An arginine stands near the start of a short helix in the target, a DUF1236 domain-containing protein from Hyphomicrobiales, placing a positive charge beside a patch of proline, isoleucine and leucine. The binder is a nanobody that covers this helix and the neighboring strands.

Target sequence: MIVESDVEPATVDFDINVGVAVPETVTLHPLPPRIIELVPAYRNYVYFILADGRIVIVEPSSHKVVYIIA

Starting nanobody: QVQLQESGGGLVQAGGSLRLSCAASGNGSRMQVGGWYRQAPGKERELVAGIDSIGITNYADSVKGRFTISRDNAKNTVYLQMNSLKPEDTAVYYCAVYAVGGGGYFKLLDYWGQGTQVTVSS

A model of the two together, with the target as the first chain:
């Protein structure tokens, strides 16, 4: 039973906004299954965490930001 | 670490209403995704509703139109307004939260409340 995942914060040199493509240098992680259960809109997306604690939800096929949750 | 305090359960007649609250406290972590599960005797725990910090919501089919999930980001609290209650809604209701935390690096942490009993009499 995994109740947490370890994700190092990403450092980016561009402004993060919905619709922006994330560079290939940023490591993207699968969302925990229970978070998808709570918010199915996140299904099939991946994420990373910014140094300020914001979570960035990304569409893996386009590498574009879909949601930013804070 | 984050601690969750559920409240608002109790005994109510069918057709009545209850409002559950789940307040998150501790360690500076902010609730990113929150929600409610429930478990009736002899049944598996099931999702009731979920909500994220930007207002995207989700409901189990069995509660759509009767329950409303909401949050108050300033109070770090998730609410479940339960209307038109039925005996089938009788269960222990659990708050579940994902928050970013974990000391020297950021990670999504999964927290659960201890549960609050909701009993709906016919």

Every structure and outcome described here is a computational prediction, not a measurement. Each mutant is built from and compared with the best design so far, called the reference. Substitutions are always in the binder, and numbering is sequential along each chain, following no antibody scheme.

## Mutant 1: positions 51, 98 and 107

If the binder undergoes I51->V + Y98->N + K107->R, its complex with the target is predicted to form less readily. In CDR3, Y98 lies against target P32, R34 and I35, whereas the smaller asparagine reaches only I35. Binder K107 forms salt bridges with target E4 and D6, but arginine finds no lasting partner here. Position 51 is marginal in either form, so the CDR3 losses are the likelier cause.

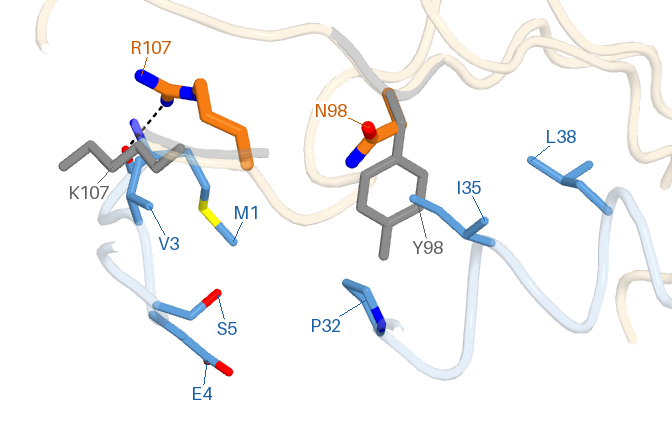
Y98->N and K107->R, with old side chains in gray, new ones in orange, and target residues including E4, P32 and I35 in blue. Only one of the repeated predictions is pictured each time, with dashes for its possible hydrogen bonds; the description keeps to bonds found in a majority of the models.

## Mutant 2: positions 106 and 110

Introduce F106->G + D110->E and the result is a predicted improvement in binding. Glycine gives up F106's packing against target P9, I49 and A51 and its backbone hydrogen bond to V7. Further along CDR3, E110 keeps the salt bridge to target R34 and adds packing and a backbone hydrogen bond with V3. The longer acid may let the loop reach both partners at once. This mutant becomes the reference.

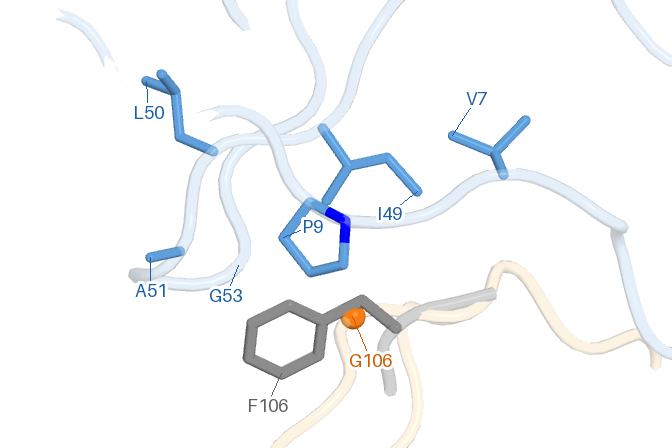
F106->G beside target V7, P9, I49 and A51.

## Mutant 3: positions 32, 107 and 109

Consider Q32->N + K107->R + L109->V, which is expected to improve binding. In CDR1, the shorter amide loses some packing but keeps hydrogen bonds to the target backbone at G53 and I69 and adds one at A70. Binder R107 moves the salt bridge from target E4 to E8, while V109 retains contact with E4 and loses I2. K107->R also occurs in the first mutant, so its worth may depend on context. All three substitutions carry forward.

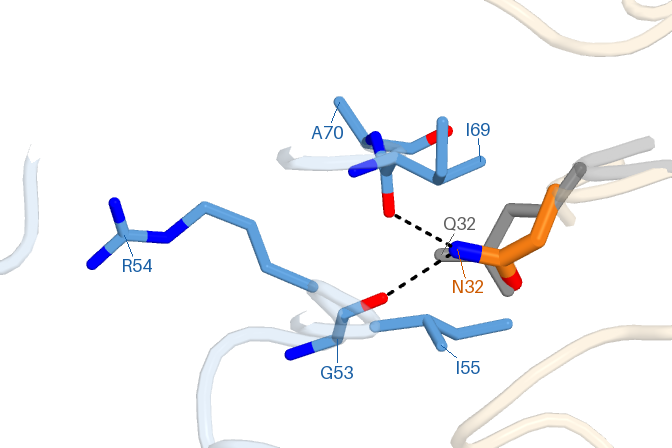
Q32->N among target G53, I55, I69 and A70.

## Mutant 4: positions 98 and 108

The Y98->D + L108->K form of the binder is predicted to grip the target far less tightly. In the reference, Y98 covers target P32, R34, I35 and L38, and L108 nestles against P32, Y47 and I55. The mutant has no reliable modelled placement, plausibly because both substitutions bring charges, which are costly to strip of water, onto a largely nonpolar surface.

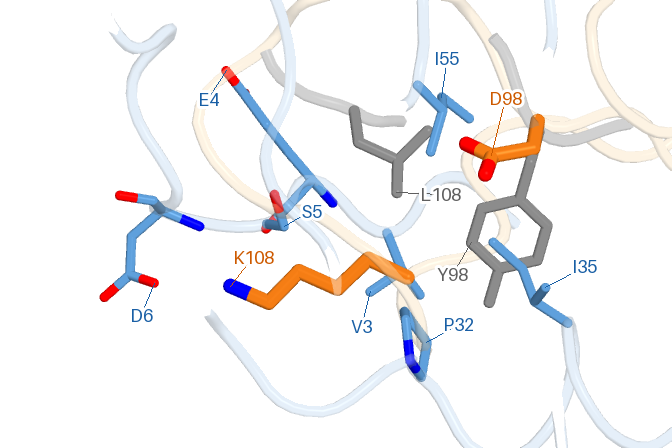
Y98->D and L108->K overlaid on the reference pose, with target S5, P32, I35 and I55.

## Mutant 5: positions 52, 98 and 108

With D52->N + Y98->W + L108->F, the complex is expected to form far less readily. Binder D52, in CDR2, normally hydrogen-bonds to target Y42, and asparagine removes the charge from that pairing. The two CDR3 positions stay hydrophobic but grow, perhaps beyond the room available around target P32. No dependable complex emerges to distinguish these explanations.

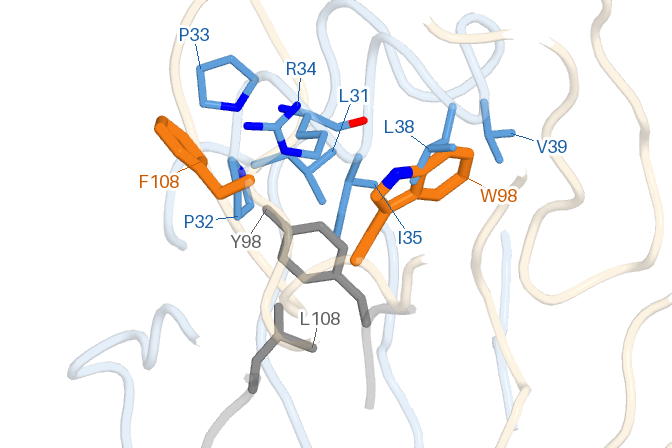
Y98->W and L108->F overlaid on the reference pose, with target P32, R34, I35 and L38.

## Mutant 6: positions 50 and 105

Introduce G50->D + Y105->H and what follows is a steep decline in predicted binding. Binder G50 only grazes target L38, as Y105 does P9, so lost contacts hardly explain why the mutant has no settled pose. One possibility is that aspartate puts bulk and charge where the target leucine leaves space for neither.

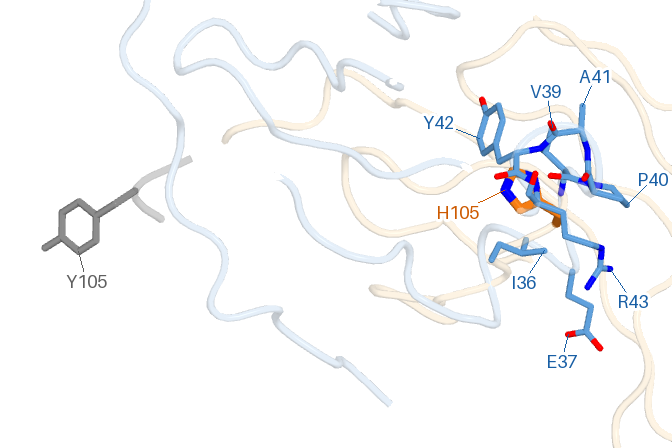
Y105->H overlaid on the reference pose, with target E37, V39, P40 and Y42.

## Mutant 7: positions 31 and 98

Consider M31->I + Y98->F, which worsens computed binding. Phenylalanine keeps the tyrosine's packing partners, and either residue at 31 merely brushes target A70. The visible losses are next door in CDR1, where N32 no longer hydrogen-bonds to the backbone of target G53 and I69, and binder R30 shifts from G53 to A70. Branched isoleucine may disturb this loop, although a role for the missing tyrosine hydroxyl cannot be excluded.

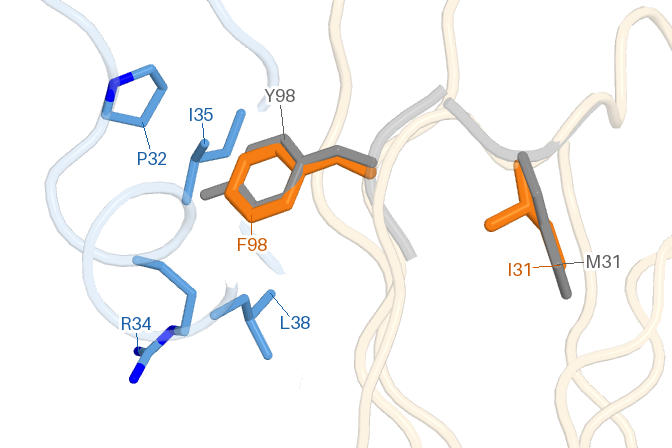
Y98->F and M31->I, shown with target P32, R34, I35 and L38.

## Mutant 8: positions 50, 52 and 53

The G50->A + D52->Q + S53->T form is modelled as holding the target far less tightly. In the reference, D52 hydrogen-bonds to target Y42 and S53 to the backbone of A70; the mutant cannot be placed with confidence. Each substitution adds only modest bulk, which suggests that this part of CDR2 fits closely and relies on short side chains.

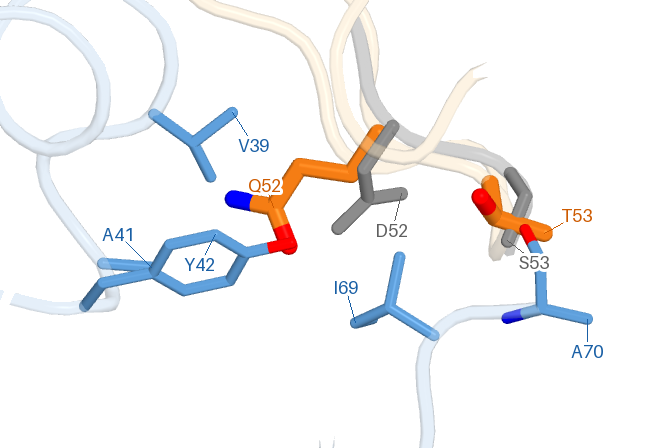
D52->Q and S53->T overlaid on the reference pose, near target Y42, I69 and A70.

## Mutant 9: positions 58 and 111

If the binder takes on N58->E + Y111->F, the predicted complex forms far less readily. Binder N58 rests on target P40 and hydrogen-bonds to the backbone of E37, while Y111 only skims M1 and I2. Glutamate cannot donate a hydrogen bond as the amide can, and it brings negative charge toward target E37. That seems the likelier cause, though the mutant's pose is too uncertain to confirm it.

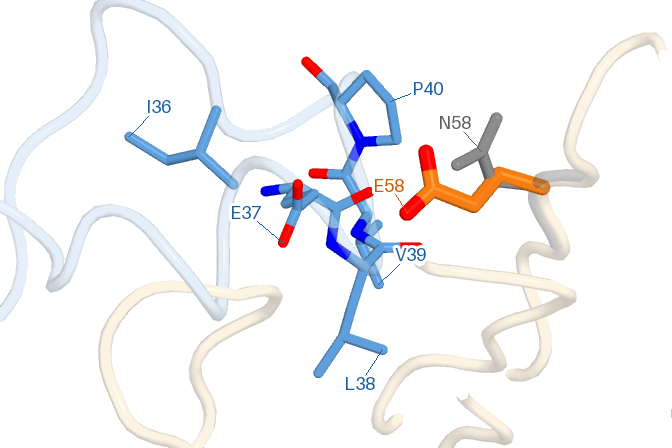
N58->E overlaid on the reference pose, near target E37, L38 and P40.

## Mutant 10: positions 32, 35 and 52

Make the substitutions N32->G + G35->R + D52->S and computed binding falls sharply, leaving no credible arrangement of the partners. Glycine removes the amide that binds the target backbone at G53, I69 and A70, and serine may be too short to reach Y42. Arginine, meanwhile, places a long, charged side chain where G35 lightly meets target L38. Any of these could be responsible.

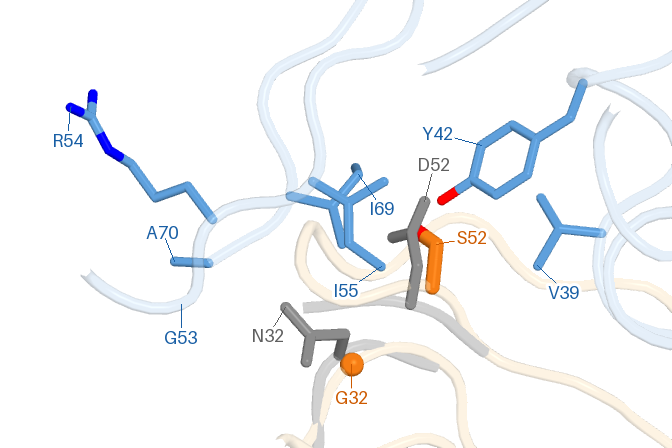
N32->G and D52->S overlaid on the reference pose, near target Y42, G53, I69 and A70.

## Mutant 11: positions 102 and 104

Consider G102->R + G104->I, which is predicted to improve binding. Neither CDR3 glycine has a stable target contact, and their replacements make only glancing ones, R102 with target A51 and D52, and I104 with P9 and A51. Between them, however, binder G103 gains a backbone hydrogen bond with target A51. Binder R107 also gains packing against E8, while N32 loses its bond to A70. Replacing flexible glycines may steady the loop in a useful shape. Both substitutions join the reference.

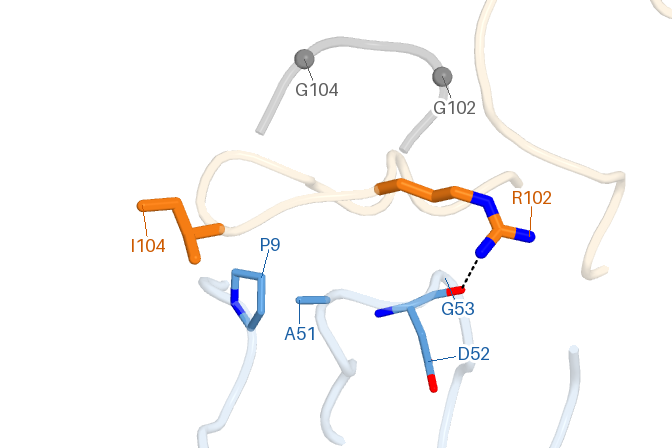
G102->R and G104->I, with the two binders superimposed, near target P9, A51 and D52.

## Mutant 12: positions 53 and 58

The S53->F + N58->F form of the binder is expected to grip the target far less tightly. Both original CDR2 residues hydrogen-bond to the target backbone, S53 at A70 and N58 at E37. Phenylalanine side chains can replace neither bond and need much more room, which may be why no well-defined complex is found.

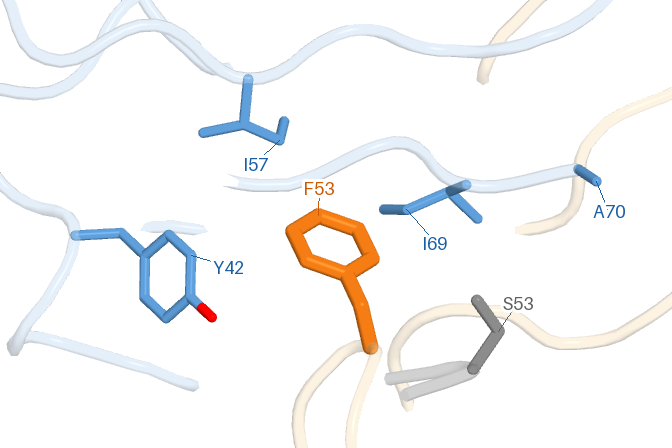
S53->F with target Y42, I57, I69 and A70.

## Mutant 13: positions 32 and 54

If the binder undergoes N32->V + I54->F, its complex is computed to form far less readily. Valine touches target I69 but lacks the amide's hydrogen bonds to G53 and I69. Binder F54 keeps target Y67 and loses I69, and S53 loses its bond to A70. New hydrogen bonds from binder R30 and N58 apparently fail to offset this loosening around the target's C-terminal strand.

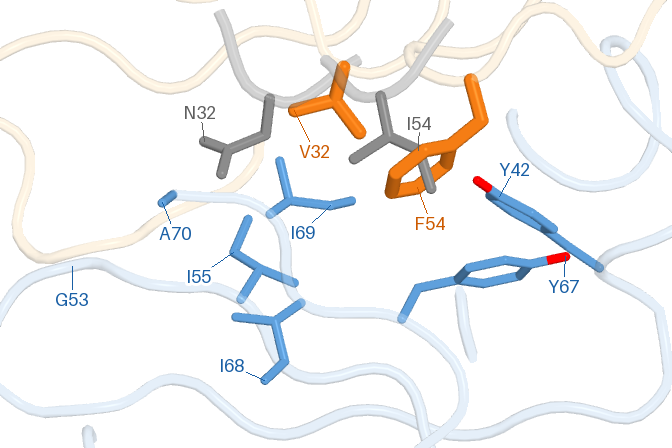
N32->V and I54->F near target G53, I55, Y67 and I69.

## Mutant 14: positions 104 and 108

Introduce I104->F + L108->K and the outcome is a large drop in predicted binding, with no trustworthy pose. Binder I104 is peripheral, but L108 sits against target P32, I35 and Y47 while its backbone pairs with S5. As in the fourth mutant, lysine on this nonpolar patch is the natural suspect, although it again comes with another substitution.

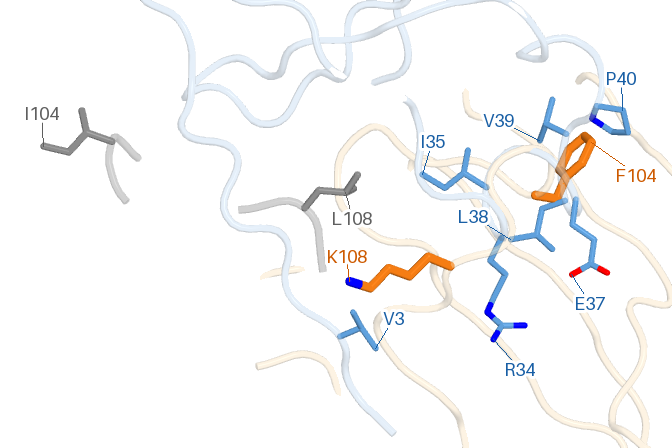
I104->F and L108->K overlaid on the reference pose, with target V3, R34, I35 and L38.

## Mutant 15: positions 98 and 106

Consider Y98->I + G106->L, which greatly worsens modelled binding. Isoleucine keeps target R34 and I35 but does not span to P32 and L38 as the ring does. Leucine restores the contacts once made by F106, yet binder G103 loses its bond to target A51, N32 its bond to G53, and L47 its packing against L38. Contacts gained in one place seem to be outweighed by a poorer fit elsewhere.

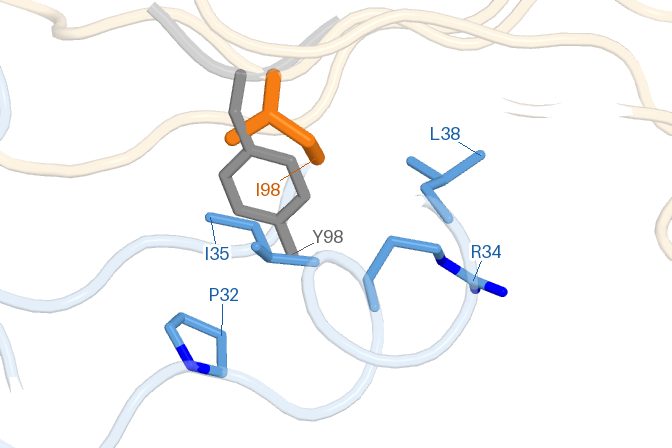
Y98->I beside target P32, R34, I35 and L38.

## Mutant 16: positions 100, 104 and 108

The V100->N + I104->Y + L108->D form has a far weaker predicted grip on the target. In the reference, V100 lies on target I49, G53 and I55, and L108 on P32, I35 and Y47. The mutant's position is unresolved, but an amide and a carboxylate probably suit these oily surfaces poorly. The effect of tyrosine at 104 cannot be separated from theirs.

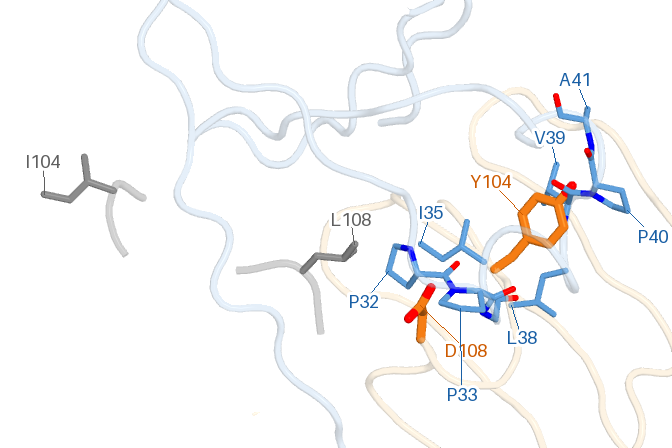
I104->Y and L108->D overlaid on the reference pose, with target P32, R34, I35 and L38.

## The resulting design

The best design overall is mutant 11, which carries Q32->N + G102->R + G104->I + F106->G + K107->R + L109->V + D110->E. It is predicted to bind far better than the starting nanobody, and its interface is modelled with confidence.

Final sequence: QVQLQESGGGLVQAGGSLRLSCAASGNGSRMNVGGWYRQAPGKERELVAGIDSIGITNYADSVKGRFTISRDNAKNTVYLQMNSLKPEDTAVYYCAVYAVGRGIYGRLVEYWGQGTQVTVSS

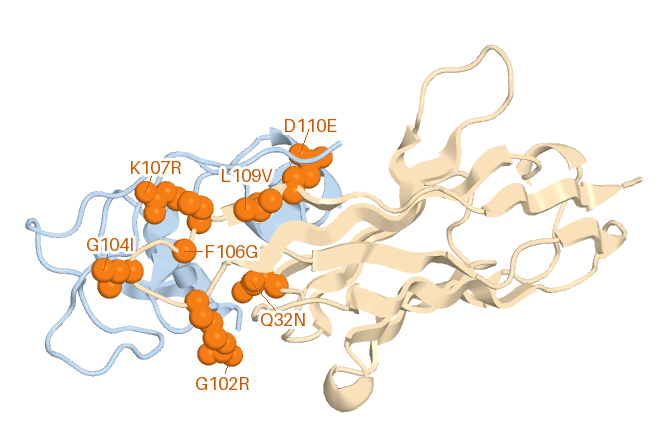
The whole final complex, with the target in pale blue, the binder in pale orange, and side chains that differ from the start as orange spheres.

The predictions favor a hydrophobic center bordered by hydrogen bonds to the target backbone, though no substitution is tested alone. At the center, they favor binder tyrosine at 98 across target P32, R34, I35 and L38, with leucine at 108 beside it and valine at 100 on target I49 and I55. Framework Y37 and L47 cover more of the helix, and binder I54 and I56 meet target Y67.

Around the rim, the preferred binder residues are short and polar: N32, S53 and N58 for the target backbone, and D52 for target Y42. In CDR3, E110 and R107 complement the charges of target R34 and E8, while the loop's backbone pairs with target V3, S5 and A51. That arrangement accompanies glycine at 106, arginine at 102 and isoleucine at 104.

The predictions weigh against replacing Y98, putting charge or extra bulk at 108, enlarging the binder glycines at 35 and 50, and trading the short polar side chains of the rim for longer or nonpolar ones.